Nanobody variants against alpha/beta-tubulin-N-acetyltransferase 9

The target is vertebrate alpha/beta-tubulin-N-acetyltransferase 9, possibly one domain of it: MRLNQNTLLLGKKVVLVPYTSEHVPRYHEWMKSEELQRLTASEPLTLEQEYAMQRSWREDADKCTFIVLDAEKWQAQPGTTEESCMVGDVNLFLTDLEDPTLGEIEVMIAEPSCRGKGLGTEAVLAMLSYGGDPQTDSE

Starting nanobody, numbered sequentially along its chain: QWQLVESGGGLVQAGGSLRLSCTASGFTIGRVTTGWYRQTAGNEREWVAMIYKRGRTDYADSVKGRFTISRDNAKNTVYLQMNSLKPEDTAVYYCAAIRDKTRSISWGQGTPVTVSS

Predicted complex (target, then binder):
Amino acid sequence: MRLNQNTLLLGKKVVLVPYTSEHVPRYHEWMKSEELQRLTASEPLTLEQEYAMQRSWREDADKCTFIVLDAEKWQAQPGTTEESCMVGDVNLFLTDLEDPTLGEIEVMIAEPSCRGKGLGTEAVLAMLSYGGDPQTDSE
Amino acid sequence: QWQLVESGGGLVQAGGSLRLSCTASGFTIGRVTTGWYRQTAGNEREWVAMIYKRGRTDYADSVKGRFTISRDNAKNTVYLQMNSLKPEDTAVYYCAAIRDKTRSISWGQGTPVTVSS
Repeated sequence: MRLNQNTLLLGKKVVLVPYTSEHVPRYHEWMKSEELQRLTASEPLTLEQEYAMQRSWREDADKCTFIVLDAEKWQAQPGTTEESCMVGDVNLFLTDLEDPTLGEIEVMIAEPSCRGKGLGTEAVLAMLSYGGDPQTDSE
Repeated sequence: QWQLVESGGGLVQAGGSLRLSCTASGFTIGRVTTGWYRQTAGNEREWVAMIYKRGRTDYADSVKGRFTISRDNAKNTVYLQMNSLKPEDTAVYYCAAIRDKTRSISWGQGTPVTVSS
């Protein structure tokens, strides 16, 4: 979604960054997993089709997609890439573009070693703070 | 469920034009990102053009300026107008619909296009 393309959200354990084409290769590697495909009701895509999916999500006014980064890894040392810190995504689906408080949040923690550590909860909380402040969105 | 049916393919001489149609059922075309891919034997499907939910269009460099994607919401149909056709445009053309909730692509059966020199 264009609404979030220049936004970075900080949580205690996570950093949320806009989903961009630079993240697609790592996202694609996650989605090769048959387990994740079943859990997310997804199908396998080629890498080019994953880029097409990212473009569709970017252009969708009803959807805001952030990539979830592990905050400790992201802050641990200079030169760390976003790709190396990626653990999942969080999506906000808007029911009514005129009322951003009407929506659904979906989170995926794709890295198995990162599940069960509260990262999904932190991502949801950061996303709720973002969606609940219309004044911030207008500025 | 979601179905896509292509038509309009055929044999055409280089420099000619064709218009492909893709009629959708099971969903409203204007609320879904749709587009066209093409495939030659032994190769992966190649992206050609996309029309997004809000109507913005996007094209592969190889077809930019020659092909135009459009849609008619009243007919639940997306089109690919192909002008100045070249032999390298010969392929099976597939209509595609992006399914955001299932992270998948719904495909039509394909319509063959042959461009003769």

All structures and changes in binding described here are computed predictions, not experimental observations.

1. What happens when the binder's CDR3 is mutated from isoleucine 105 to valine? Prediction: affinity decreases relative to the starting design. Ile105 lies against the target's Leu45 and Gln49, and valine, one carbon smaller, probably fills that space less well. The variant cannot be placed reliably on the target, so its contacts are unknown. Ile105 stays.

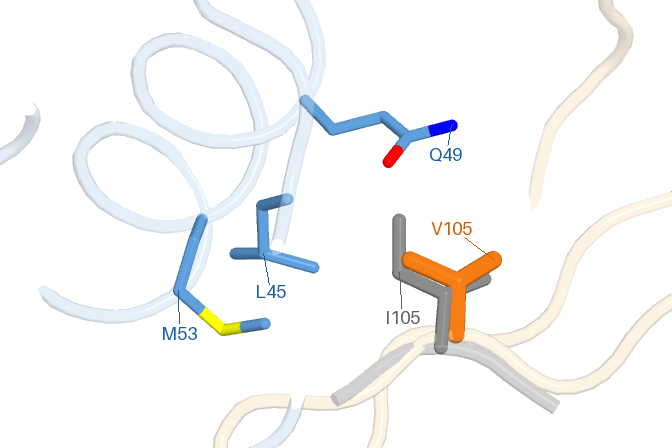
Isoleucine 105 to valine near target Leu45, Gln49 and Met53, with the old side chain gray, the new one orange and target residues blue. Throughout, dashed lines are the polar contacts of just the one model drawn; the text follows the consensus of the predictions, so the two can differ.

2. How does the binder respond to threonine 33 to isoleucine in CDR1, together with arginine 56 to serine in CDR2? Prediction: the calculation strongly disfavors the pair. Thr33 hydrogen bonds to target Ser56, while binder Arg56 forms a salt bridge with target Glu59, despite the like charge of target Arg58 nearby. Isoleucine cannot make that hydrogen bond, nor serine that salt bridge. No dependable complex emerges, and this round cannot divide the blame. Both mutations are dropped.

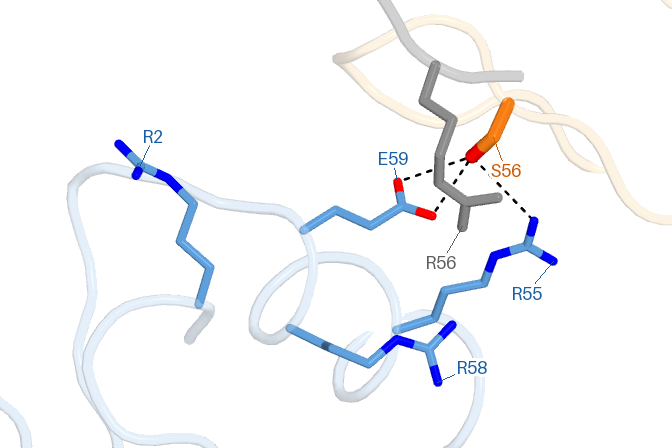
Arginine 56 to serine, with target Arg2, Arg55, Arg58 and Glu59.

3. What does threonine 33 to isoleucine do alone? Prediction: the effect is strongly negative, even with binder Arg56 intact. The binding geometry is again uncertain, but a larger, nonpolar side chain plausibly crowds target Ser56 while depriving it of a hydrogen bond. The start remains the best design so far.

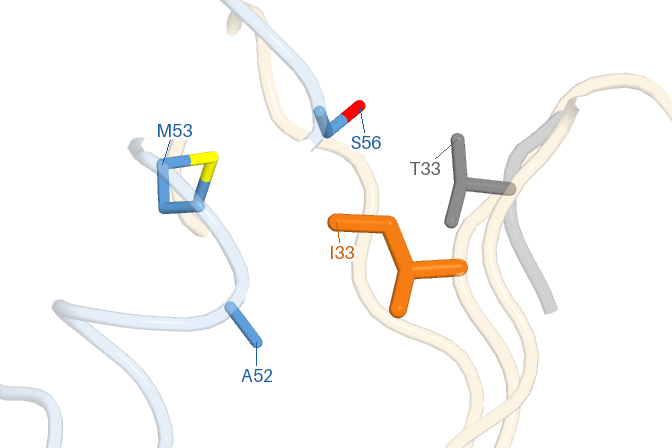
Threonine 33 to isoleucine, with target Ala52, Met53 and Ser56.

4. What follows from isoleucine 98 to phenylalanine in CDR3? Prediction: affinity increases. Ile98 touches Met53 and Ser56 on a target helix, and Phe98 keeps both while also reaching Ala52. The broad ring seems to cover more of this partly nonpolar surface. The binder's framework Trp47 also comes to rest against target Glu48. Phe98 is carried forward.

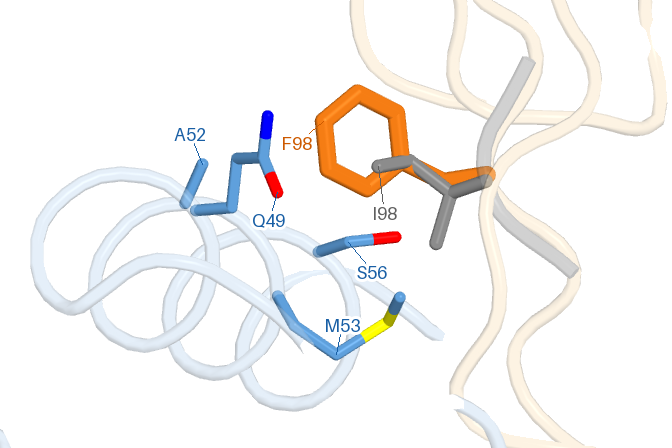
Isoleucine 98 to phenylalanine, with target Gln49, Ala52, Met53 and Ser56.

5. How does arginine 103 to methionine in CDR3 fare? Prediction: it greatly weakens binding. Arg103 nestles among the target's Met31, Ser42, Leu45 and Trp57, hydrogen bonds to Ser42 and the Glu43 backbone, and forms a salt bridge with Glu50. The variant has no trustworthy placement. Methionine could mimic arginine's nonpolar stem but not its charged tip, which suggests that the polar network matters. Arg103 is retained.

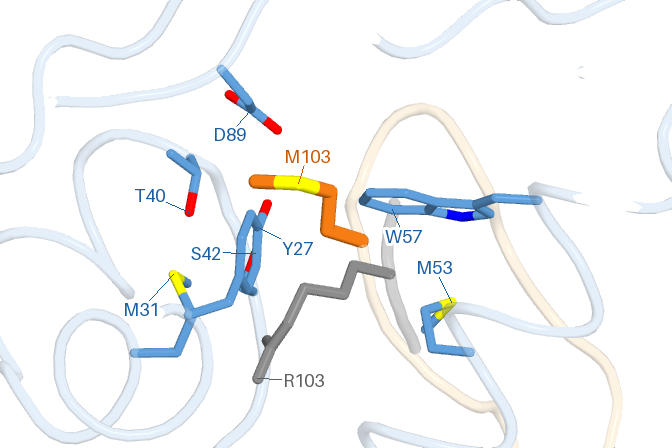
Arginine 103 to methionine, with target residues including Met31, Ser42, Met53 and Trp57.

6. What is the effect of threonine 102 to serine in CDR3? Prediction: affinity is essentially unchanged. Either side chain only grazes the target loop at Ala41, Ser42 and Glu43, so threonine's extra methyl group probably contributes little. The mutation is not adopted.

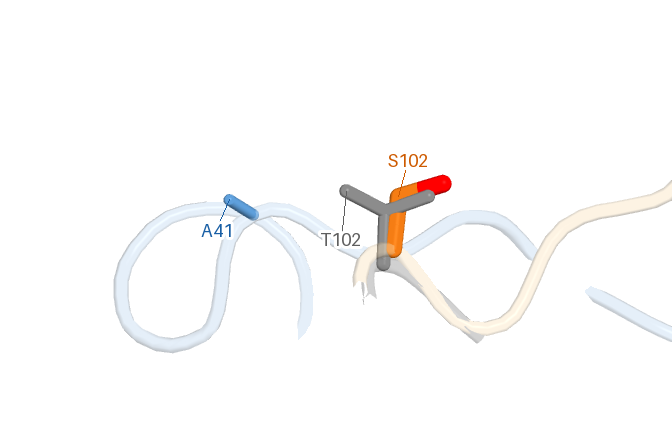
Threonine 102 to serine, with target Ala41.

7. What about aspartate 100 to serine, also in CDR3? Prediction: the effect is neutral. Asp100 hydrogen bonds to target Ser56 and engages target Trp57 through packing and a backbone hydrogen bond, but sits near the like charge of target Asp60. Ser100 trades all this for a hydrogen bond to Asp60. Relief of repulsion may offset the lost contacts. Asp100 stays.

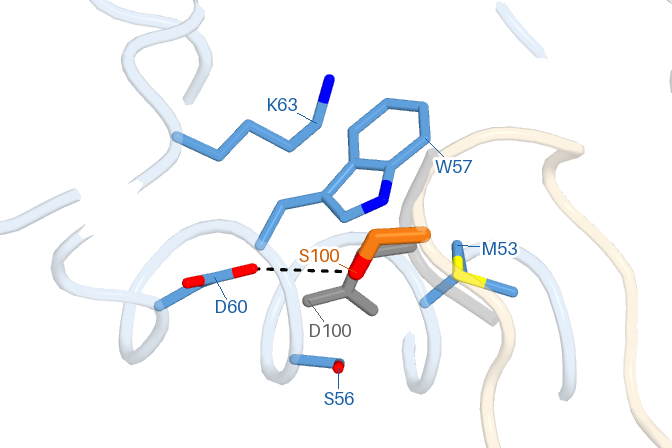
Aspartate 100 to serine, with target residues including Ser56, Trp57 and Asp60.

8. How does lysine 101 to histidine in CDR3 compare? Prediction: the calculation has no clear preference. Both residues lean on target Phe93. Lysine forms a salt bridge with target Glu104, whereas histidine hydrogen bonds to Glu104 and Glu106, apparently an even exchange. The best design so far is unchanged.

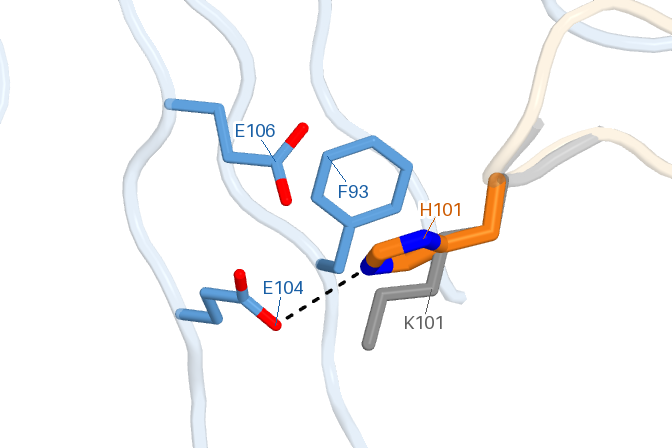
Lysine 101 to histidine, with target Phe93, Glu104 and Glu106.

9. What happens with isoleucine 105 to glutamine? Prediction: affinity decreases sharply, and the mutation is discarded. The variant's position on the target is unresolved, but a polar amide is probably a poor substitute for isoleucine's packing against target Leu45 and Gln49. With round 1, this suggests that both size and nonpolar character count here.

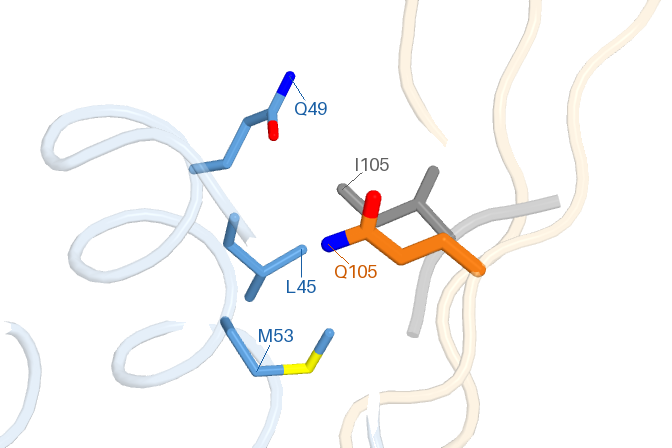
Isoleucine 105 to glutamine, overlaid on the earlier design's pose, with target Leu45, Gln49 and Met53.

10. What comes of phenylalanine 98 to asparagine? Prediction: it is heavily disfavored. No reliable complex is available to inspect, but small, polar asparagine is unlikely to cover target Ala52, Met53 and Ser56 as the ring does. Phe98 is kept.

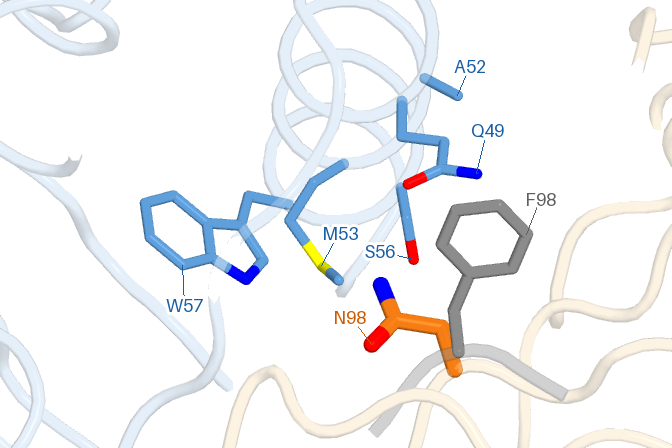
Phenylalanine 98 to asparagine, overlaid on the earlier design's pose, with target residues including Ala52, Met53 and Ser56.

11. How does the binder respond to lysine 101 to isoleucine? Prediction: binding weakens. Ile101 still touches target Phe93 but loses the salt bridge to target Glu104 and, unlike histidine, offers no hydrogen bonds in return. That acidic patch seems to need a polar partner. Elsewhere, binder Arg56 approaches the like charge of target Arg2. The mutation is set aside.

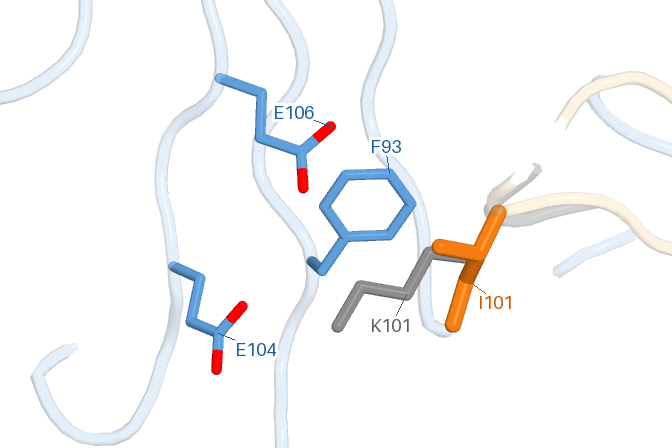
Lysine 101 to isoleucine, with target Phe93, Glu104 and Glu106.

12. What does lysine 101 to arginine do? Prediction: the effect is positive. Arg101 makes the same contacts as lysine, with target Phe93 and Glu104, so these alone do not explain the gain. Its broader charged group may suit the acidic patch better, and a new salt bridge between binder Asp58 and target Arg55 may help. Arg101 joins Phe98 in the best design so far.

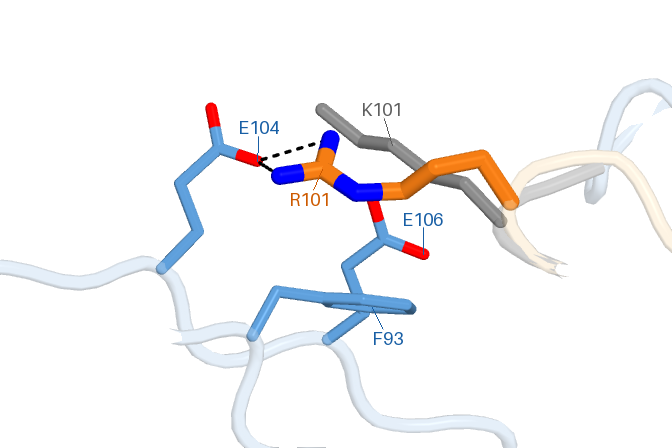
Lysine 101 to arginine, with target Phe93, Glu104 and Glu106.

13. What follows from threonine 33 to histidine in CDR1, combined with serine 104 to lysine in CDR3? Prediction: affinity decreases steeply. Beforehand, Thr33 hydrogen bonds to target Ser56 and binder Ser104 touches target Glu43; afterward, the arrangement is too uncertain to read. Round 3 makes a bulky residue at position 33 the likelier culprit, though neither mutation is isolated here. The pair is rejected.

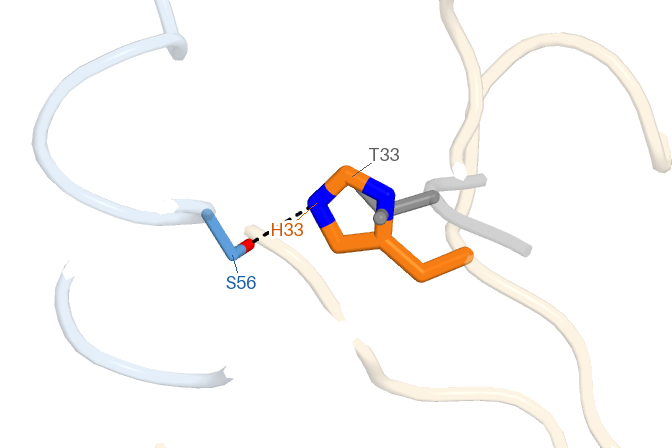
Threonine 33 to histidine, with target Ser56.

14. What follows from lysine 53 to serine in CDR2, combined with serine 104 to lysine? Prediction: the calculation favors the pair. The salt bridge from Lys53 to target Asp60 gives way to a hydrogen bond from Ser53 to the backbone of target Glu59. Lys104 keeps the contact with target Glu43 and extends to Ser42. The binder's Arg54 and Asp100 also settle against target Ala61 and Asp60, respectively. Neither mutation can be credited alone, but the tolerance of Lys104 points further to His33 as the problem in round 13. Both Ser53 and Lys104 are carried forward.

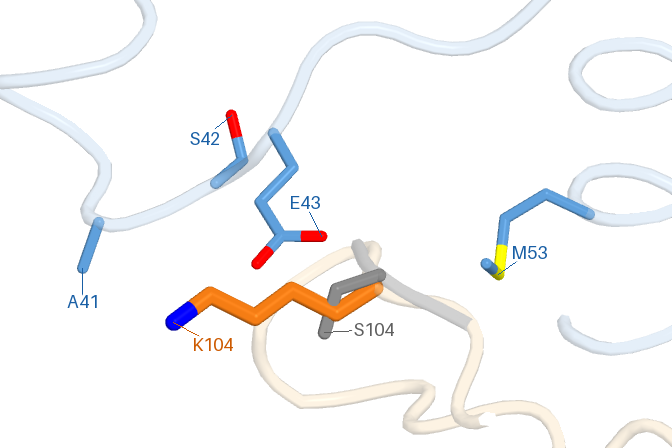
Serine 104 to lysine, with target Ala41, Ser42, Glu43 and Met53.

15. How does arginine 54 to serine in CDR2 fare? Prediction: it strengthens binding. Arg54 rests on target Ala61, whereas Ser54 hydrogen bonds to target Glu59. A short hydroxyl side chain may fit here at less cost than a long, flexible one. Meanwhile, binder Trp47 regains contact with target Glu48, and binder Arg56 stops packing against Glu59 but keeps their salt bridge. Ser54 is adopted.

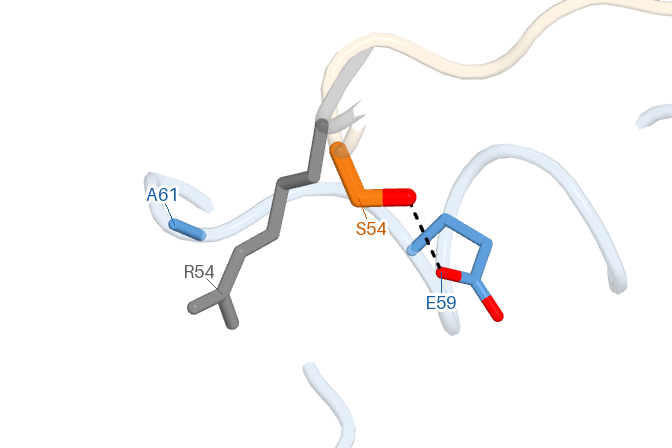
Arginine 54 to serine, with target Glu59 and Ala61.

The best design overall carries lysine 53 to serine, arginine 54 to serine, isoleucine 98 to phenylalanine, lysine 101 to arginine and serine 104 to lysine. It is predicted to bind far more strongly than the start, and its interface is modelled with confidence.

Final sequence: QWQLVESGGGLVQAGGSLRLSCTASGFTIGRVTTGWYRQTAGNEREWVAMIYSSGRTDYADSVKGRFTISRDNAKNTVYLQMNSLKPEDTAVYYCAAFRDRTRKISWGQGTPVTVSS

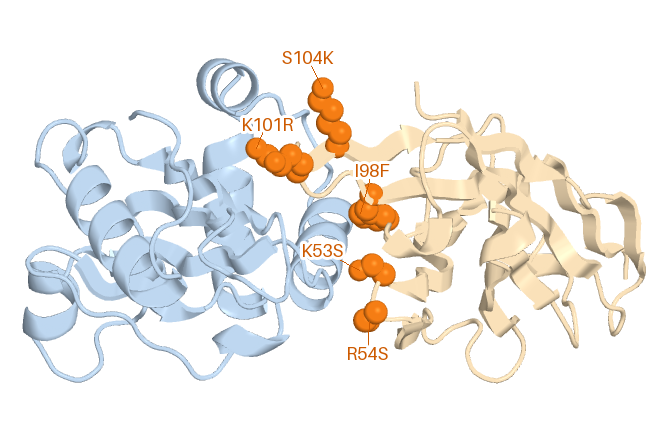
The final complex, with the target pale blue, the binder pale orange and side chains that differ from the start as orange spheres.

Against this target, the predictions favor a CDR3 that combines nonpolar packing with well-placed positive charges. They prefer an aromatic ring at binder position 98 over target Ala52, Met53 and Ser56, and isoleucine at 105 against target Leu45 and Gln49. Arginine is favored at 103, where it links target Glu50 with the Ser42 and Glu43 loop, and at 101, where in the final model it pairs with both target Glu104 and Glu106.

Outside CDR3, the predictions favor small hydrogen-bonding side chains: threonine at 33 for target Ser56, and serines at 53 and 54 for target Glu59, although Ser53 is supported only in combination with Lys104. Binder positions 100 and 102 each tolerate serine. The calculations advise against bulkier residues at 33, a small polar residue at 98, nonpolar replacements at 101 or 103, and a smaller or polar side chain at 105.